Scientist: The target is a DUF1289 domain-containing protein from Burkholderiales: MSDWGALVLQRLQGEIAALAPGEPVPTPCNSVCRIDPATGWCEGCLRTLDEIAAWRSLDGEARLAVWRELGGRAERPAGGGGPA

The starting nanobody, numbered sequentially along its chain, is: QVQLVESGGGLVQAGGSLRLACIASGRTSSIKDLAWFRQAPGKEREFVAAIWWSDGSTYYGESVKGRFTISRDNAKNTVYLQMNRLKPEDTAVYFCAALTLDYDYYGYPDISVFWGQGTQVTVSS

The two are predicted to dock like this:
């Protein structure tokens, strides 16, 4: 697990889990905007480039779904190119 | 805000070389990472190579290490992909992509992705 994956899990289990209904969902971005060569995702936030591009147009439930997906990615071994 | 235009694609025989260019315009100061991806028909988009904007560090996908070289000309806001020892499996549309970082008026990070239109590379045997 990368240092960035640990941060994603920490935020998911703390900040995100504590959101009240209707509360704005914070961005996963942590200002590390580098593509991971093993996965093709953003290294810092673990989103695919498509997920990054879509973030502004997602509603709160869709944003939470992205966060849950990031949790799963943070737990996967490095180099998992990912089934669909 | 950032526009990317690829060029340099074409038809080349196996073993040959091509040099792709990705010209960035617009708010290029916000670019943090610029990368090449490729997509063959019926396949998922595959990471090829990237260059970190601040220090020029380069990164490669496993299938292209040792054959492809990414480089940057800061004066021209242009990134090149030198492709050597091309193989038929390198046949794909090659796209450049830029990850940019700005901050919203609350001060939160605002990351964006910009894609070029793609340039076709065909490697014949």
């Amino acid at each position: 697990m990368s240092d960035w994956g640990a941060l994603v899990l920490q935020r998911l289990q703390g900040e995100i889990a504590a959101l009240a209904p209707g509360e704005p969902v914070p961005t996963p971005c942590n200002s590390v905007c580098r593509i991971d060569p093993a996965t093709g995702w953003c290294e810092g936030c673990l989103r695919t480039l498509d997920e990054i591009a879509a973030w502004r147009s997602l509603d709160g439930e869709a944003r939470l779904a992205v966060w849950r997906e990031l949790g799963g990615r943070a737990e996967r071994p490095a180099g998992g190119g990912g089934p669909a | 805000q950032v526009q990317l235009v690829e060029s340099g694609g074409g038809l080349v025989q196996a073993g040959g070389s091509l040099r792709l260019a990705c010209i960035a315009s617009g708010r290029t100061s916000s670019i943090k990472d610029l990368a090449w991806f490729r997509q063959a028909p019926g396949k998922e988009r595959e990471f090829v190579a990237a260059i970190w904007w601040s220090d020029g560090s380069t990164y490669y996908g496993e299938s292209v290490k040792g054959r492809f070289t990414i480089s940057r000309d800061n004066a021209k806001n242009t990134v090149y992909l030198q492709m050597n020892r091309l193989k038929p499996e390198d046949t794909a549309v090659y796209f450049c992509a830029a990850l940019t970082l700005d901050y919203d008026y609350y001060g939160y990070p605002d990351i964006s992705v910009f894609w070029g239109q793609g340039t076709q590379v065909t490697v014949s045997s």

Colleague: All structures and binding changes here are computational predictions, not observations.

Scientist: In the binder's CDR2, Tyr59 hydrogen-bonds to target Arg34 and touches Pro37. Does Y59N give a stronger binder than the start, or a weaker one?

Colleague: Neither; predicted binding is about equivalent. Asn59 keeps only the Pro37 contact, suggesting that the tyrosine's hold on Arg34 is dispensable.

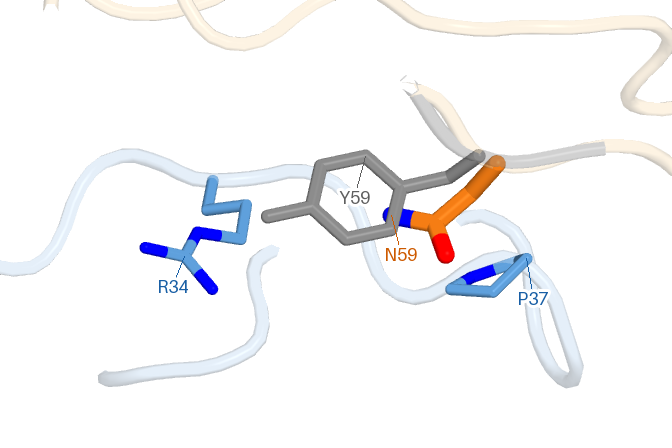
Y59N beside target Arg34 and Pro37, with the old side chain gray, the new orange and target residues blue. Only one of the repeated predictions is pictured each time, with dashes for its possible hydrogen bonds; a bond that most other predictions lack is treated as absent in the text.

Scientist: Asp110, in CDR3, forms a salt bridge with target Arg56. Is D110N neutral?

Colleague: No, it's predicted to be detrimental. Losing the charge may matter, but the model cannot place this design reliably, so its contacts are unknown.

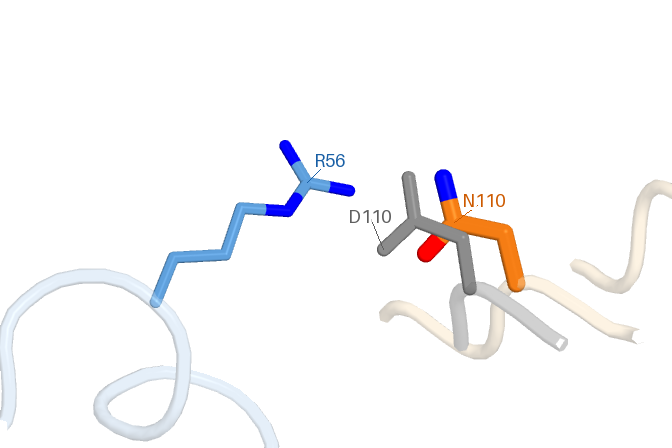
D110N laid onto the earlier pose, near target Arg56.

Scientist: CDR3's Val113 rests against the target's helical Leu49 and Ile52. Would V113F be an upgrade?

Colleague: No, a predicted downgrade. The pose is again uncertain, though the ring may be too bulky beside the helix.

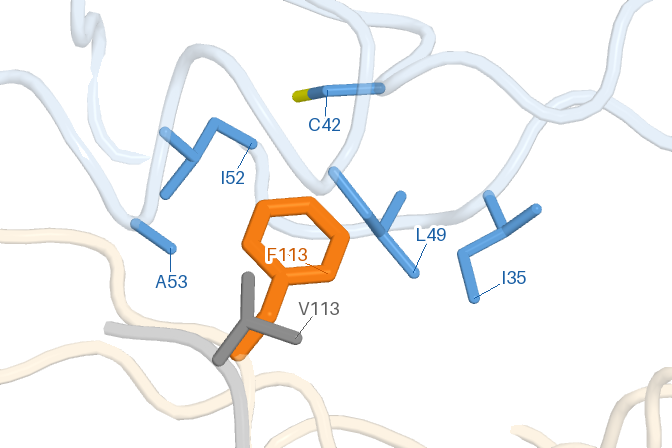
V113F overlaid on the earlier pose, with target Ile35, Cys42, Leu49, Ile52 and Ala53.

Scientist: CDR3's Ile111 contacts target Cys29, Cys33 and Ile52. True or false: I111S would favor binding.

Colleague: True, by a large predicted margin, and it becomes the running best. Ser111 hydrogen-bonds to target Arg47, while binder Leu99 trades target Ile35 for Ile52. A small hydroxyl group probably suits the arginine's surroundings better than a branched hydrocarbon.

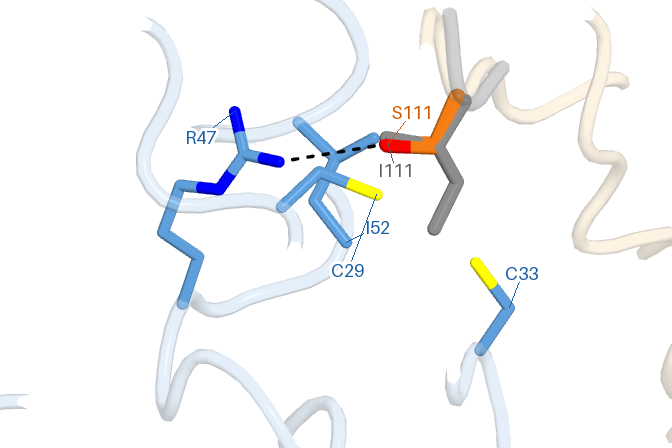
I111S among target Cys29, Cys33, Arg47 and Ile52.

Scientist: CDR3's Leu101 lies against Ser31 and Cys33 in a target loop. Does L101Q hurt binding?

Colleague: Yes, it hurts in the model. Glutamine reaches the same residues, so its polar amide may simply suit that surface less well.

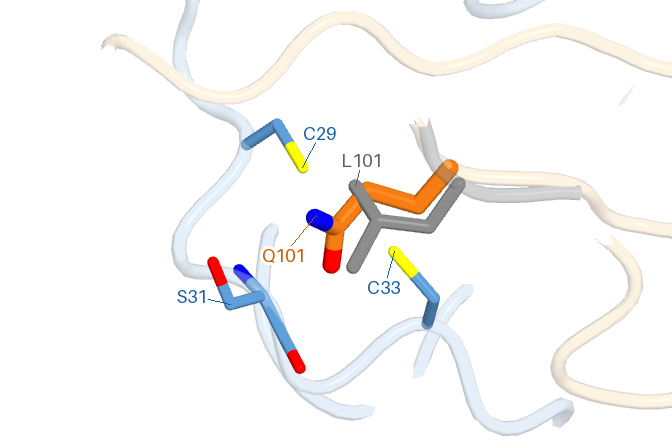
L101Q near target Cys29, Ser31 and Cys33.

Scientist: CDR2's Trp52 touches target Cys33 and Arg34. Is the W52Y design stronger or weaker than the running best?

Colleague: Neither, by prediction, so tryptophan stays. Tyr52 keeps Arg34 and hydrogen-bonds to the backbone of target Val32, perhaps offsetting the lost Cys33 contact.

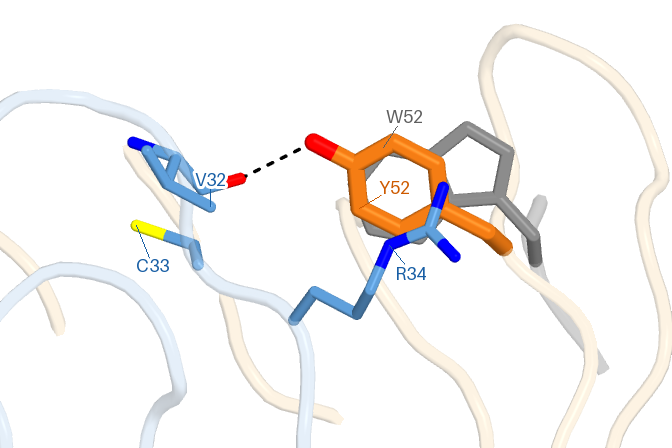
W52Y beside target Val32, Cys33 and Arg34.

Scientist: Is L101F neutral, replacing the binder leucine against target Ser31 and Cys33?

Colleague: No, it's computed to be detrimental. Phe101 keeps both partners, and it and binder Ser111 each gain target Cys29. These added contacts don't explain the decline.

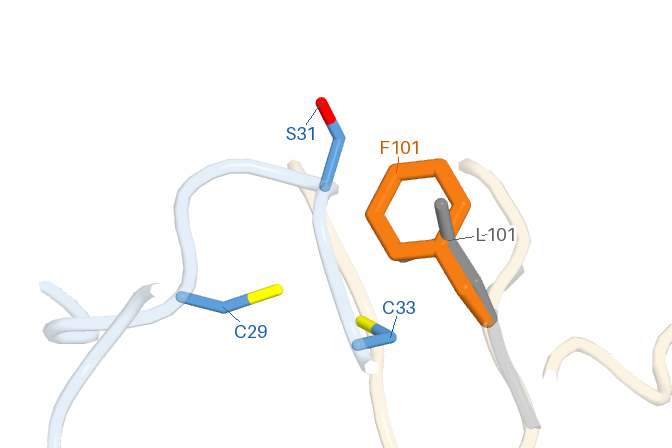
L101F with target Cys29, Ser31 and Cys33.

Scientist: Suppose V113A shortens the binder valine touching target Leu49 and Ile52. Is that an upgrade?

Colleague: Yes, a predicted upgrade, and it joins I111S in the running best. Ala113 keeps both contacts and adds target Ala53. Binder Trp115 gains a hydrogen bond to target Asp50, while binder Leu99 and Ser111 reach target Cys42 and Cys29, respectively. A lone methyl group may let CDR3 settle closer.

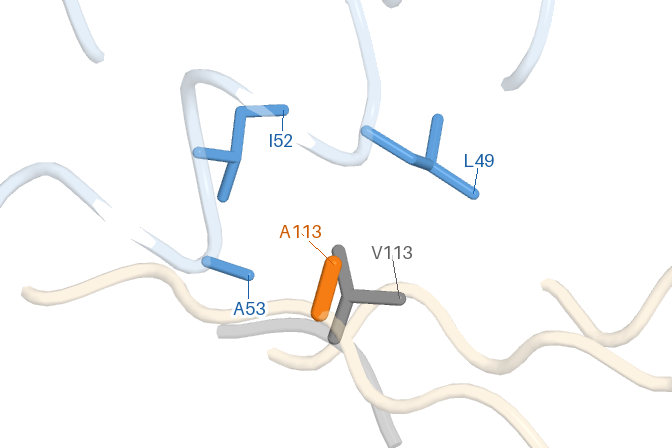
V113A against target Leu49, Ile52 and Ala53.

Scientist: Binder Tyr59 now touches target Arg34 and Pro37 and hydrogen-bonds to the Ile35 backbone. True or false: Y59R would favor binding.

Colleague: True in the model, so it is carried forward too. Arg59 keeps those interactions but puts a positive charge near Arg34, which would ordinarily repel it. The contacts leave this gain unexplained.

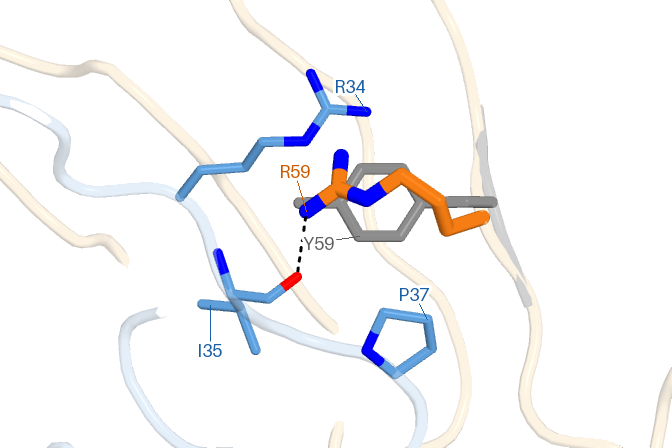
Y59R beside target Arg34, Ile35 and Pro37.

Scientist: Binder Leu101 still meets target Ser31 and Cys33. Does L101D hurt?

Colleague: Yes, predicted binding suffers. Asp101 only grazes Cys33, and binder Pro109 and Ser111 lose target Cys29, although other contacts appear elsewhere. A short, charged side chain probably covers this patch poorly.

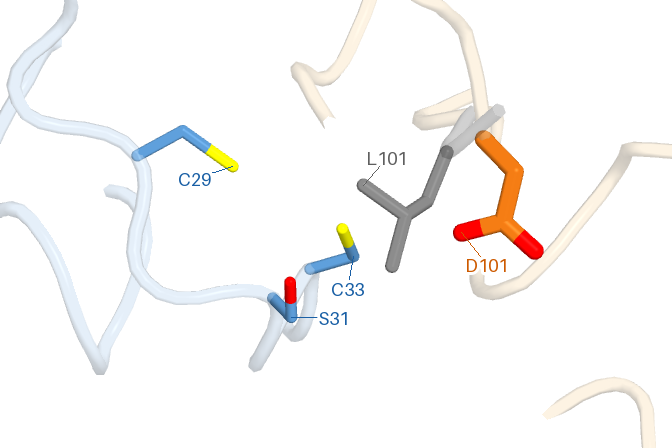
L101D near target Cys29, Ser31 and Cys33.

Scientist: CDR3's Leu99 sits among target Cys33, Arg34, Cys42 and Ile52. Does L99I make a stronger binder or a weaker one?

Colleague: Neither; it's modelled as about equivalent, and leucine stays. Ile99 keeps Cys33 and exchanges the others for target Ile35 and Leu49, apparently a comparable hydrophobic fit.

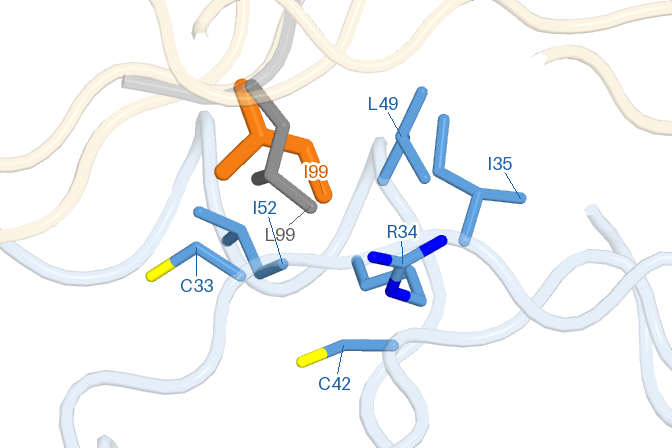
L99I among target Cys33, Arg34, Ile35, Cys42, Leu49 and Ile52.

Scientist: CDR1's Asp33 contacts target Arg34 and Ile35, hydrogen-bonding to the latter's backbone. Is D33E a neutral substitution?

Colleague: No, it's predicted to be detrimental. Glu33 keeps the backbone bond and gains a salt bridge to Arg34, but no longer nestles against Ile35, and binder Leu99 loses target Cys42. The extra length may disturb the fit more than new polar contacts repay.

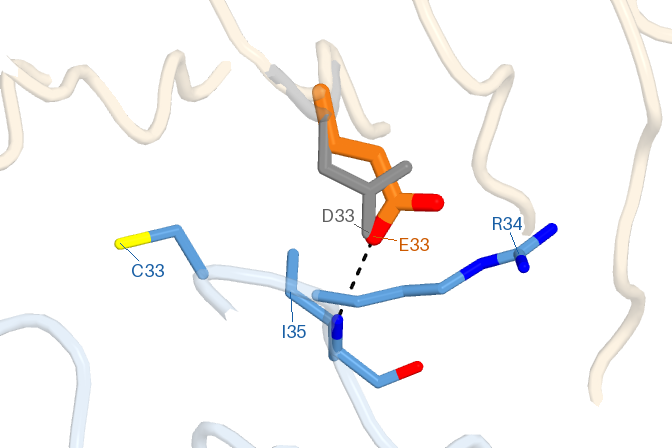
D33E beside target Cys33, Arg34 and Ile35.

Scientist: Binder Ser111 touches target Cys29 and hydrogen-bonds to Arg47. Would swapping in S111K be an upgrade?

Colleague: No, a large predicted downgrade. Lys111 reaches target Cys29, Cys33, Cys42 and Ile52 and bonds to the Val32 backbone, but brings a like charge to Arg47. Repulsion and bulk, replacing serine's hydrogen bond, plausibly outweigh those contacts.

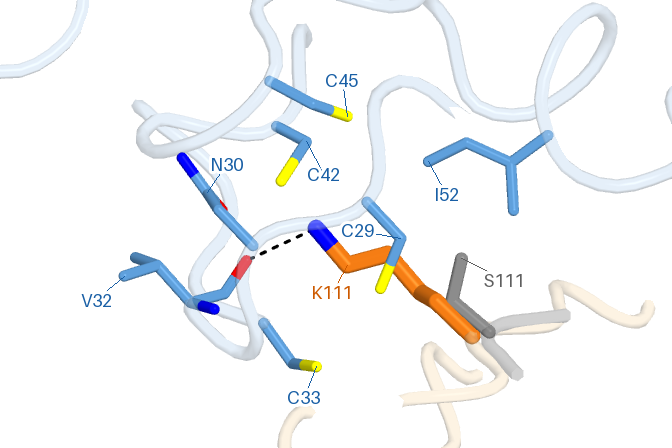
S111K among target Cys29, Asn30, Val32, Cys33, Cys42, Cys45 and Ile52.

Scientist: Binder Arg59 meets target Arg34, Pro37 and the Ile35 backbone. True or false: R59F would favor binding.

Colleague: False; it's expected to disfavor binding. Phe59 retains only Pro37. Its ring cannot supply the hydrogen bond to Ile35, which may contribute.

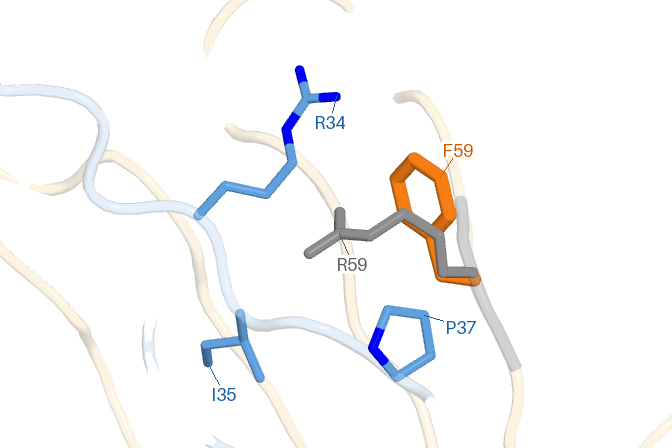
R59F near target Arg34, Ile35 and Pro37.

Scientist: CDR3's Ser112 now just brushes target Ile52. Does S112G hurt?

Colleague: No, predicted binding is essentially unchanged, and serine stays. Glycine makes the same glancing contact, so the hydroxyl seems to add little.

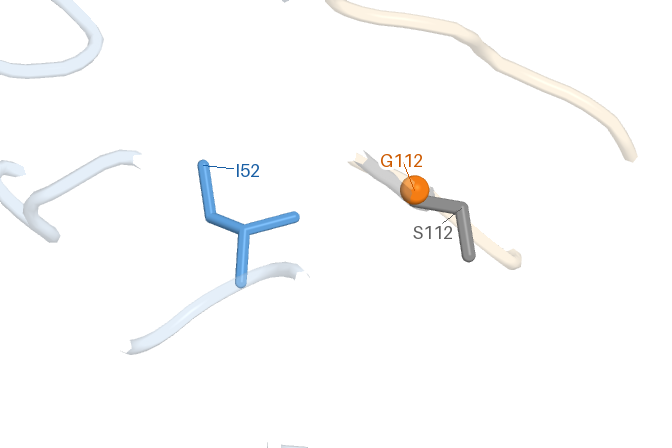
S112G beside target Ile52.

Scientist: Binder Ala113 lies against target Leu49, Ile52 and Ala53. Is the A113I design stronger or weaker than the running best?

Colleague: Weaker, by prediction. Ile113 loses Ile52, and contacts elsewhere with target Ile35, Gly40 and Cys42 fall away, though binder Ser112 bonds to target Arg56. Extra bulk here may prop the interface apart.

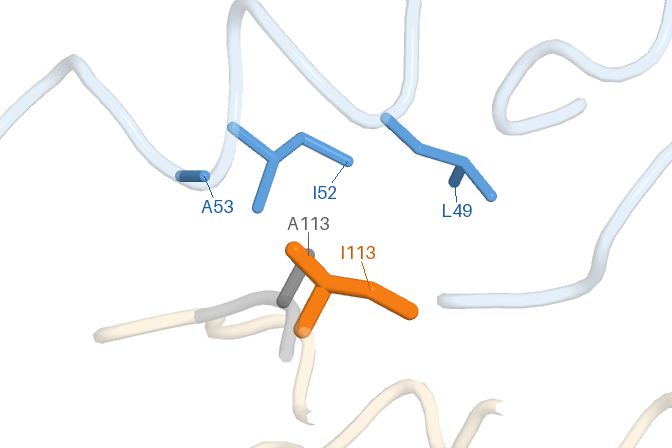
A113I against target Leu49, Ile52 and Ala53.

Scientist: Is S112W neutral, given that binder serine's faint contact with target Ile52?

Colleague: No, it's modelled as detrimental. Trp112 leans on target Arg56 instead. The loop may accommodate the large ring poorly, though the contacts don't establish that.

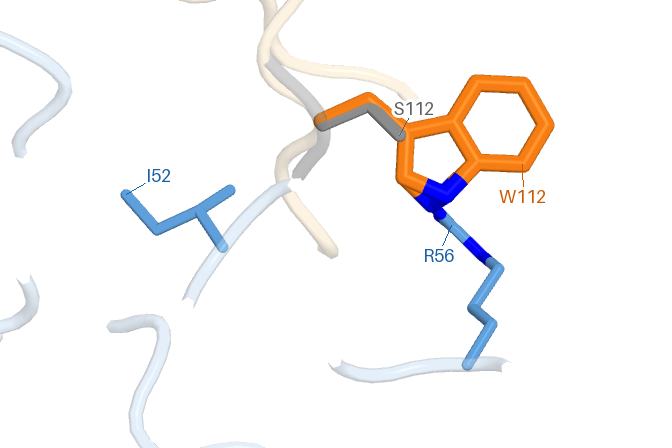
S112W near target Ile52 and Arg56.

Scientist: Suppose L101N replaces the binder leucine on target Ser31 and Cys33. Is that an upgrade?

Colleague: No, a predicted downgrade, although Asn101 touches both. Since glutamine, aspartate and phenylalanine also lose, this spot probably prefers leucine's shape as well as its nonpolar character.

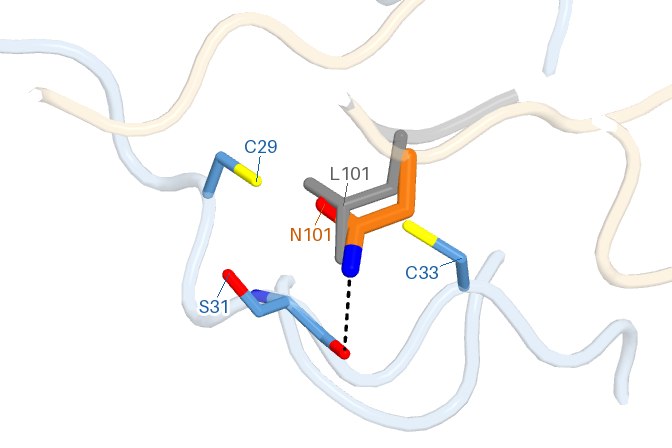
L101N with target Cys29, Ser31 and Cys33.

Scientist: Which design is best overall?

Colleague: The one combining Y59R, I111S and V113A, which has a confidently modelled interface and is predicted to bind far better than the start: QVQLVESGGGLVQAGGSLRLACIASGRTSSIKDLAWFRQAPGKEREFVAAIWWSDGSTRYGESVKGRFTISRDNAKNTVYLQMNRLKPEDTAVYFCAALTLDYDYYGYPDSSAFWGQGTQVTVSS

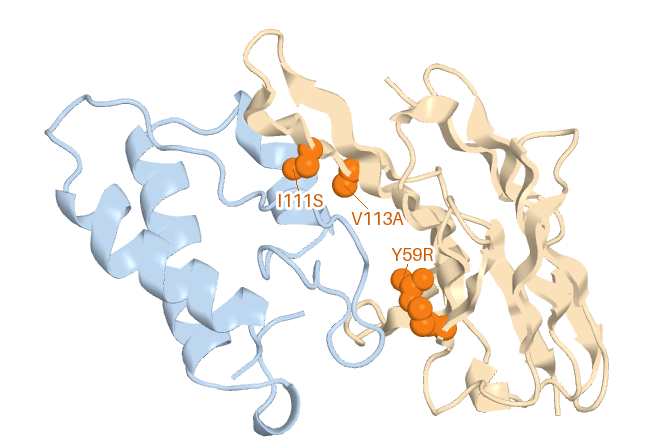
The final complex, target pale blue and binder pale orange, with the side chains changed by Y59R, I111S and V113A as orange spheres.

Scientist: What does this target want from a binder?

Colleague: In the predictions, the target loop from Cys29 to Pro37 is held by binder Lys32, Asp33, Phe47, Trp52, Arg59, Leu99, Leu101, Pro109 and Ser111. The nanobody's framework also meets the target helix: Phe37 and Trp115 cover target Leu49, and Arg45 pairs with target Asp50.

On the binder, the predictions favor a small polar serine at 111, facing target Arg47, and a compact alanine at 113 against the helix. They also favor leucine at 101, the shorter acid at 33, and arginine at 59, though arginine's advantage is unexplained. Isoleucine at 99, tyrosine at 52 and glycine at 112 are tolerated.

They disfavor a long, positive side chain at 111 and bulk at 112 or 113. Aspartate beats asparagine at 110 in the starting design, although its salt bridge is absent from the final interface. Extra contacts alone are a poor guide, since several designs gain them and are still predicted to bind less well.